# Point mutations in a nanobody against an Arthrobacter DUF1918 domain-containing protein

Target sequence: MSLLTATAITRIHDLGMLRRGDEIEAHRNREVHYSGYVEDTAPGLGIVWIRDVSDGRRAILHADEYAIWQISAD

Starting nanobody (VHH) sequence: EVQLVESGGGLVQPGGSLTLSCAASGSTSSIRVMAWYRQAPGKKRELVAGITTSGRTYYMDSVKGRFTISRDNAKNSVYLQMNSLRAEDTAVYYCAAFTYVSGSLRGLEEYWGQGTLVTVSS

In silico complex, binder last:
């Protein structure tokens, strides 16, 4: 296998760190429930809008119900 | 399912005040966040202020210190007190509710009112 780096996963507590197009996973009960790309955020309200990769639909997630992880390719 | 009805819009002079109201009905126990958005002609809809069920609030920078959001849980209503109004506050103001269905893994659902017009003009 080449020198390509593994995918990094970062726990996001402050949604203000997310940018449109960032890839995220939403975890609940230690399971991945959503995977998608950020479309918008309302950090003070704990809301992130994503485009869900599994069905192409928009999903609206609240950080109180889901642990938000940012996915990055190093 | 949630229905939202806004009221309180109107014509006001610069420096004046208005209070917007939004009454929610239907499955209101599922509401986690209520918010006010606004849309001026030719512009994108923007988040103005919001409040969570725990009482945390958010305000866009241009309205901080002038606008106050509050909630009456018994009436399932939110209010936006708008003071020191400026011409740039002219817009249609929309109430939004973001709901979570207990036992569902579908995330939040969003509901929108029909909007109420605020015109700030001398």
């Amino acid at each position: 296998m080449s020198l390509l780096t593994a995918t990094a996963i970062t726990r996001i507590h402050d949604l203000g760190m997310l940018r449109r197009g960032d890839e995220i996973e939403a975890h609940r009960n230690r399971e991945v429930h959503y995977s998608g790309y950020v479309e918008d955020t309302a950090p003070g309200l704990g809301i992130v809008w994503i485009r869900d990769v599994s069905d192409g639909r928009r999903a609206i997630l609240h950080a109180d119900e889901y642990a938000i992880w940012q996915i990055s390719a190093d | 399912e949630v229905q939202l009805v806004e009221s309180g819009g109107g014509l006001v002079q610069p420096g004046g005040s208005l209070t917007l109201s939004c009454a929610a009905s239907g499955s209101t126990s599922s509401i986690r966040v209520m918010a006010w958005y606004r849309q001026a002609p030719g512009k994108k809809r923007e988040l103005v202020a919001g409040i969570t069920t725990s009482g945390r609030t958010y305000y866009m920078d241009s309205v901080k210190g002038r606008f106050t959001i509050s909630r009456d849980n018994a009436k399932n209503s939110v209010y936006l007190q708008m003071n020191s109004l400026r011409a740039e506050d002219t817009a249609v103001y929309y109430c939004a509710a973001f709901t979570y269905v207990s036992g569902s893994l579908r995330g939040l659902e969003e509901y929108w009112g029909q909007g109420t017009l605020v015109t700030v003009s001398s």

The site on the DUF1918 domain-containing protein combined nonpolar and polar surfaces. Target G44 and L45, in a helix, adjoined the hydrophobic strand residues I47, W49, I60 and L61. Polar groups came from target R28, H33, Y34 and H62 in strands and D64, E65 and Y66 in loops. The starting nanobody contacted target L45 through CDR1, CDR2 and the framework, while CDR3 lay against the strands.

All structures and binding effects described here came from computation rather than experiment. Residues are numbered sequentially along each chain, not by an antibody scheme. Each candidate carried one mutation in the binder and was compared with the parent sequence, meaning the best design at that point.

## L108I

The CDR3 mutation L108I scored far below the parent sequence. Leucine had packed against target I47, I60, L61 and H62 and shared a main-chain hydrogen bond with I60, whereas the candidate could not be placed reliably. Isoleucine is the same size but branches nearer the backbone, which may have disturbed this fit.

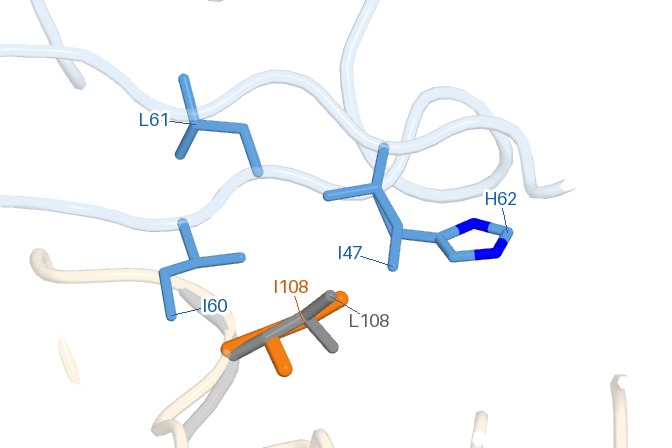
L108I beside target I47, I60, L61 and H62, with the old side chain gray, the new one orange and target residues blue. Only one of the repeated predictions is pictured each time, with dashes for its possible hydrogen bonds; the text counts only contacts that most of the models share.

## R56N

Predicted affinity was essentially unchanged by R56N in CDR2. The salt bridge to target D64 disappeared, and asparagine found no stable partner. Elsewhere, binder F98 gained packing against target I60, binder L108 lost target L61, and binder K44 approached the like-charged target R20. The salt bridge appeared dispensable.

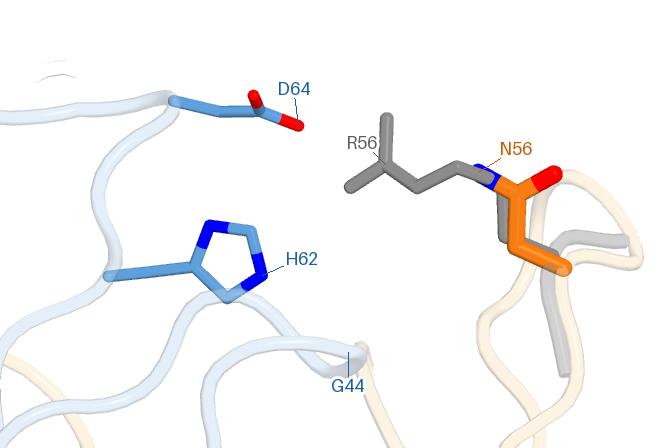
R56N with target G44, H62 and D64.

## R106S

The R106S candidate scored about level with the parent sequence. This CDR3 arginine had formed a backbone hydrogen bond with target Y34, while serine only grazed Y34 and Y66. Binder Y100 also lost its hydrogen bond to target R28, and binder L108 its contact with target L61, apparently at little net cost.

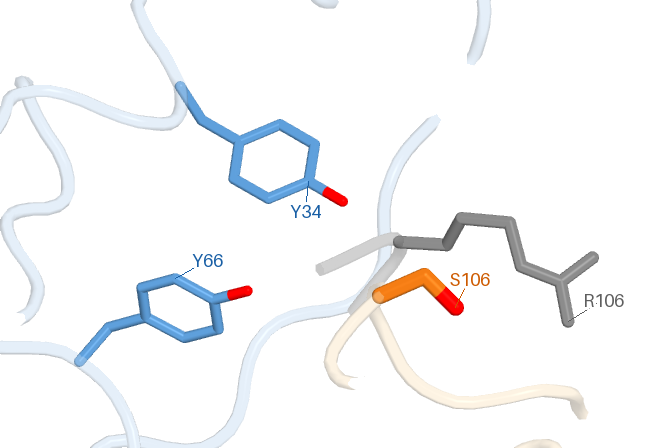
R106S with target Y34 and Y66.

## A35K

With A35K in CDR1, predicted affinity decreased sharply. Alanine had made marginal contact with target L45, and no dependable binding mode emerged with lysine. A long, charged side chain was probably hard to accommodate beside this nonpolar surface.

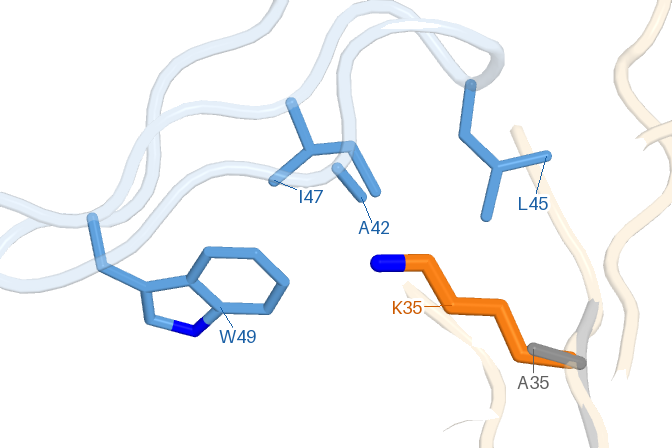
A35K overlaid on the parent's pose, with target A42, L45, I47 and W49.

## R56T

R56T made no appreciable difference to predicted affinity. Threonine gave up the salt bridge to target D64 and only brushed target G44. Together with R56N, this suggested that the charge pair contributed little, as is common where water competes for both partners.

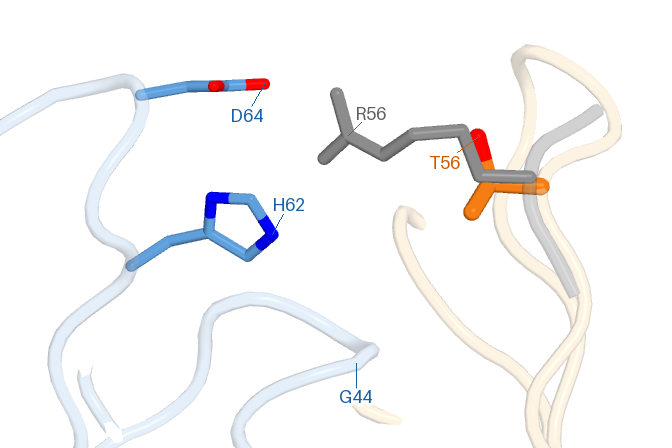
R56T with target G44, H62 and D64.

## S104G

The CDR3 candidate S104G scored on a par with the parent sequence. Serine's backbone hydrogen bond to target R28 was lost, and glycine made no lasting contact. Binder T52, Y100 and L108 lost contacts with target L45, R28 and L61, respectively, and binder K44 neared the like-charged target R20. A new hydrogen bond from binder E110 to target W49 may have partly compensated.

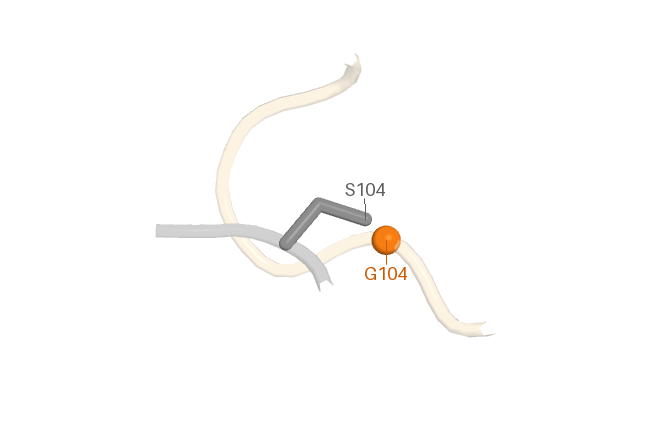
S104G, with the parent overlaid on the candidate's pose and no target residue near enough to draw.

## F98N

F98N in CDR3 caused a large decrease in predicted affinity. The phenyl ring had rested against target I47 and W49, and without it the modelled complex became uncertain. A small polar amide was presumably a poor cover for these hydrophobic residues.

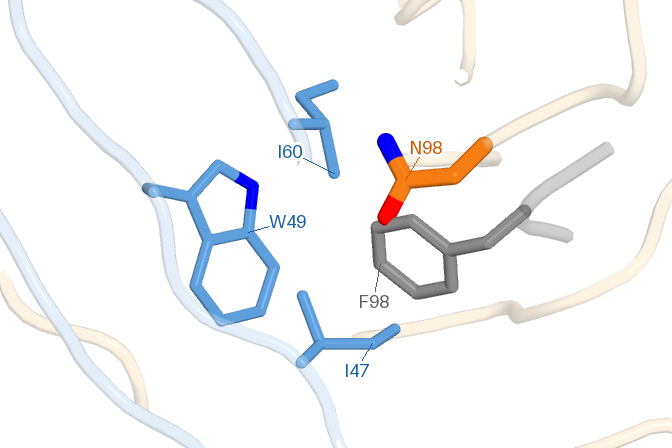
F98N with target I47, W49 and I60.

## F98L

The F98L candidate scored below the parent sequence. It too lacked a trustworthy pose, so whether leucine retained the packing against target I47 and W49 was unclear. The penalty was milder than with asparagine, suggesting that hydrophobicity helped but that the ring's size or flat shape also mattered.

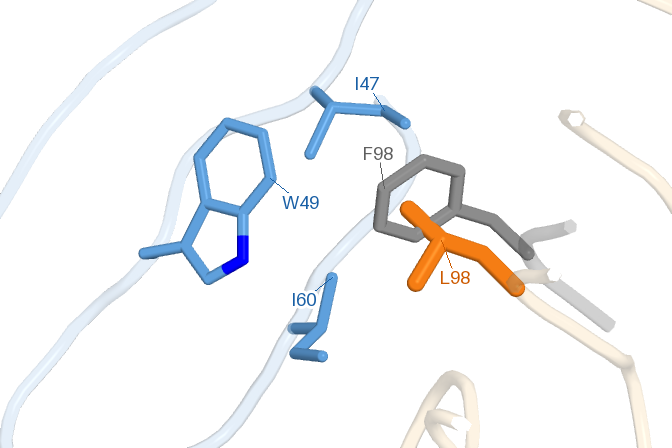
F98L with target I47, W49 and I60.

## Y58N

Predicted affinity held roughly steady with Y58N in CDR2. Asparagine packed against target G44 and L45 as tyrosine had, and binder F98 gained contact with target I60. An aromatic ring therefore seemed unnecessary opposite the helix.

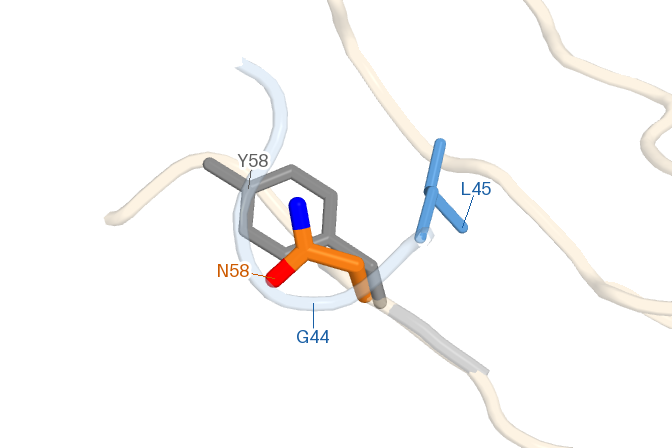
Y58N with target G44 and L45.

## G50Q

The CDR2 mutation G50Q scored far below the parent sequence. Glycine had been just within reach of target L45, and the candidate had no well-defined placement. The absence of a side chain may have left room for the target helix that glutamine took away.

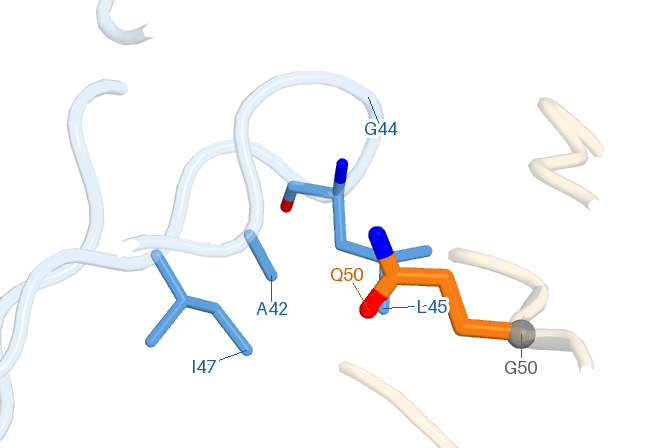
G50Q overlaid on the parent's pose, with target A42, G44, L45 and I47.

## V33R

Predicted affinity decreased steeply with V33R in CDR1. Valine had packed against target L45 and I47, whereas arginine yielded no reliable complex. Added bulk and charge at a hydrophobic contact were the likely causes. The starting design remained the parent sequence.

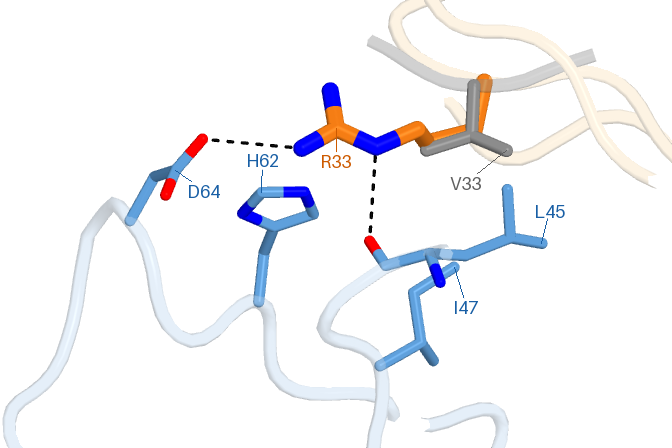
V33R with target L45, I47, H62 and D64.

## Y58A

The Y58A candidate scored far above the parent sequence and replaced it. Alanine kept the packing against target G44 and L45. Meanwhile, binder Y100 and L108 lost packing against target E65 and I47, respectively, and binder R106 lost its backbone hydrogen bond to target Y34. These contacts did not explain the gain. Possibly a small nonpolar group suited the helix better than either bulky tyrosine or polar asparagine.

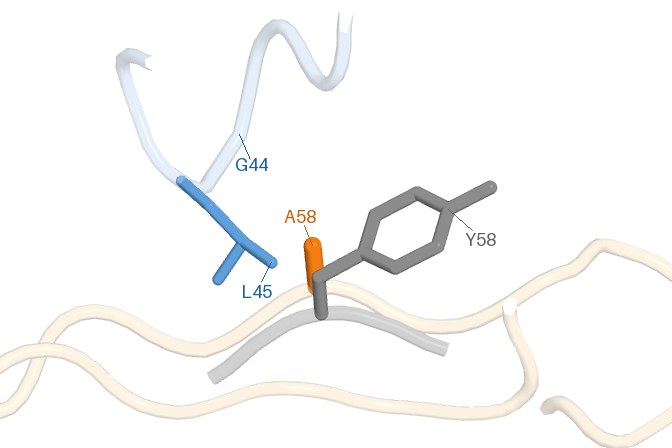
Y58A with target G44 and L45.

## L105N

On the Y58A background, L105N in CDR3 left predicted affinity about the same and was not retained. Leucine's backbone hydrogen bond to target Y34 gave way to a glancing contact, while binder V33 gained packing against target H62. The leucine side chain appeared to matter little in this setting.

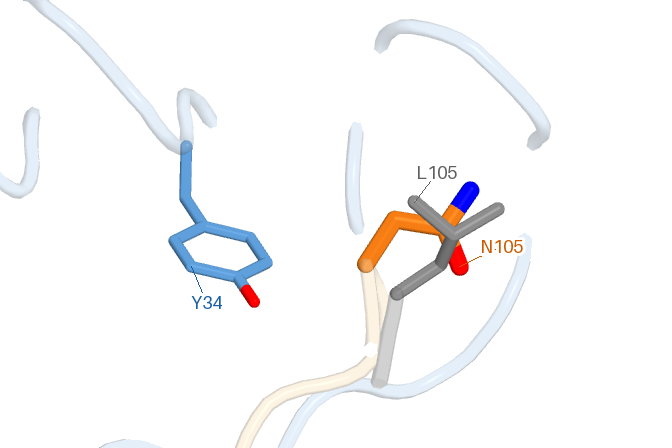
L105N with target Y34.

## Y100L

Predicted affinity increased with Y100L in CDR3, which joined Y58A in the parent sequence. Tyrosine had hydrogen-bonded to target R28, whereas leucine packed against target E65. Binder R106 formed a salt bridge with that glutamate, although it also approached the like-charged target R28 and lost a main-chain hydrogen bond with target I60. Binder V33 gained packing against target H62, and binder G107 lost its backbone hydrogen bond to target Y34. The benefit may have come from rearrangement of the loop as much as from leucine itself.

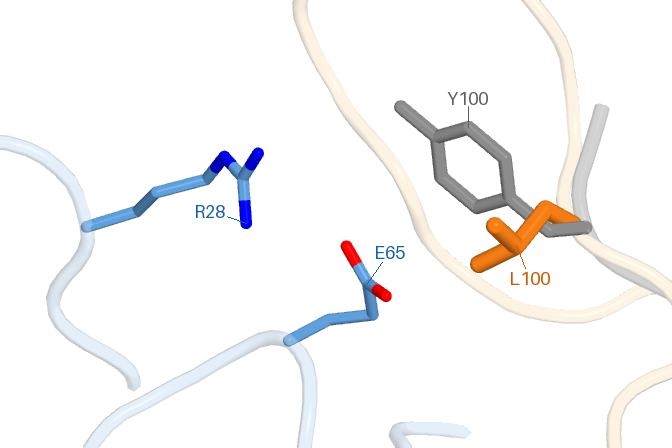
Y100L with target R28 and E65.

## G50H

G50H scored far below the parent sequence. Glycine had lightly touched target L45, and with histidine the binder could not be positioned with confidence. As with glutamine, crowding near the target helix was a plausible explanation.

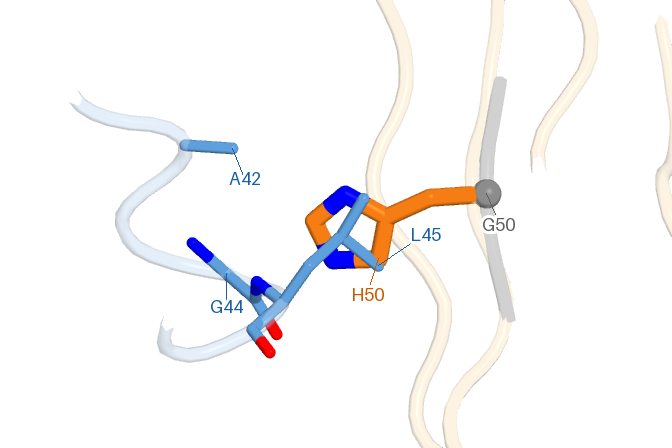
G50H overlaid on the parent's pose, with target A42, G44 and L45.

## G107Y

The CDR3 mutation G107Y increased predicted affinity and was carried forward. Glycine had skimmed target Y34, I60, L61 and Y66, and tyrosine made similarly faint contact with Y34, I60 and L61. Direct contacts thus offered little explanation. Neighbouring binder L108 regained packing against target I47, so the effect may have been indirect.

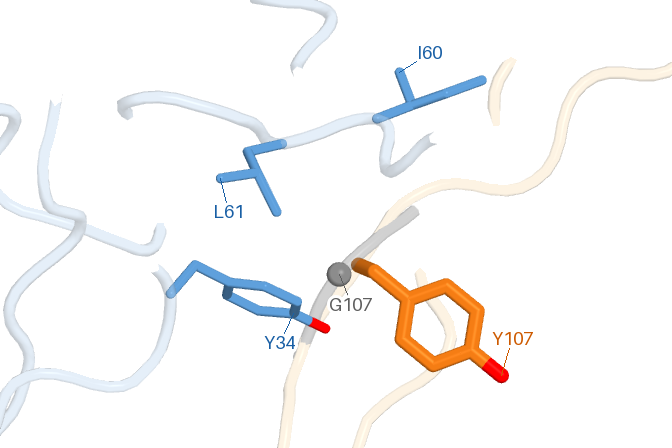
G107Y with target Y34, I60 and L61.

## Y58A, Y100L and G107Y combined

The best design carried Y58A, Y100L and G107Y. It scored far above the starting nanobody, and its interface was predicted with confidence.

Final sequence: EVQLVESGGGLVQPGGSLTLSCAASGSTSSIRVMAWYRQAPGKKRELVAGITTSGRTAYMDSVKGRFTISRDNAKNSVYLQMNSLRAEDTAVYYCAAFTLVSGSLRYLEEYWGQGTLVTVSS

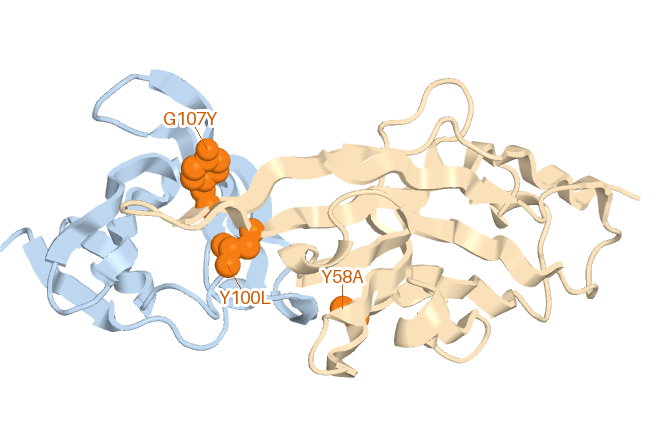
The whole final complex, with the target pale blue, the binder pale orange and the side chains at Y58A, Y100L and G107Y as orange spheres.

## What the predictions favored

The predictions favored a closely fitted hydrophobic core. This comprised a compact nonpolar binder V33 against target L45, I47 and H62, an aromatic binder F98 against target I47 and W49, and binder L108 against target I47, I60, L61 and H62, with its main chain bonded to I60. Shape seemed to count, since even the conservative F98L and L108I decreased predicted affinity.

Around the target helix, small binder residues were preferred: alanine at 35, glycine at 50 and alanine at 58. Sparse contacts at binder positions 35 and 50 did not imply spare room. In CDR3, leucine at 100 and tyrosine at 107 were favored in the backgrounds tested, while binder positions 56, 104, 105 and 106 tolerated the substitutions tried despite losing polar contacts.

The changes to avoid, by these predictions, were long charged side chains at binder positions 33 and 35, bulk at 50, loss of the aromatic ring at 98 and altered branching at 108.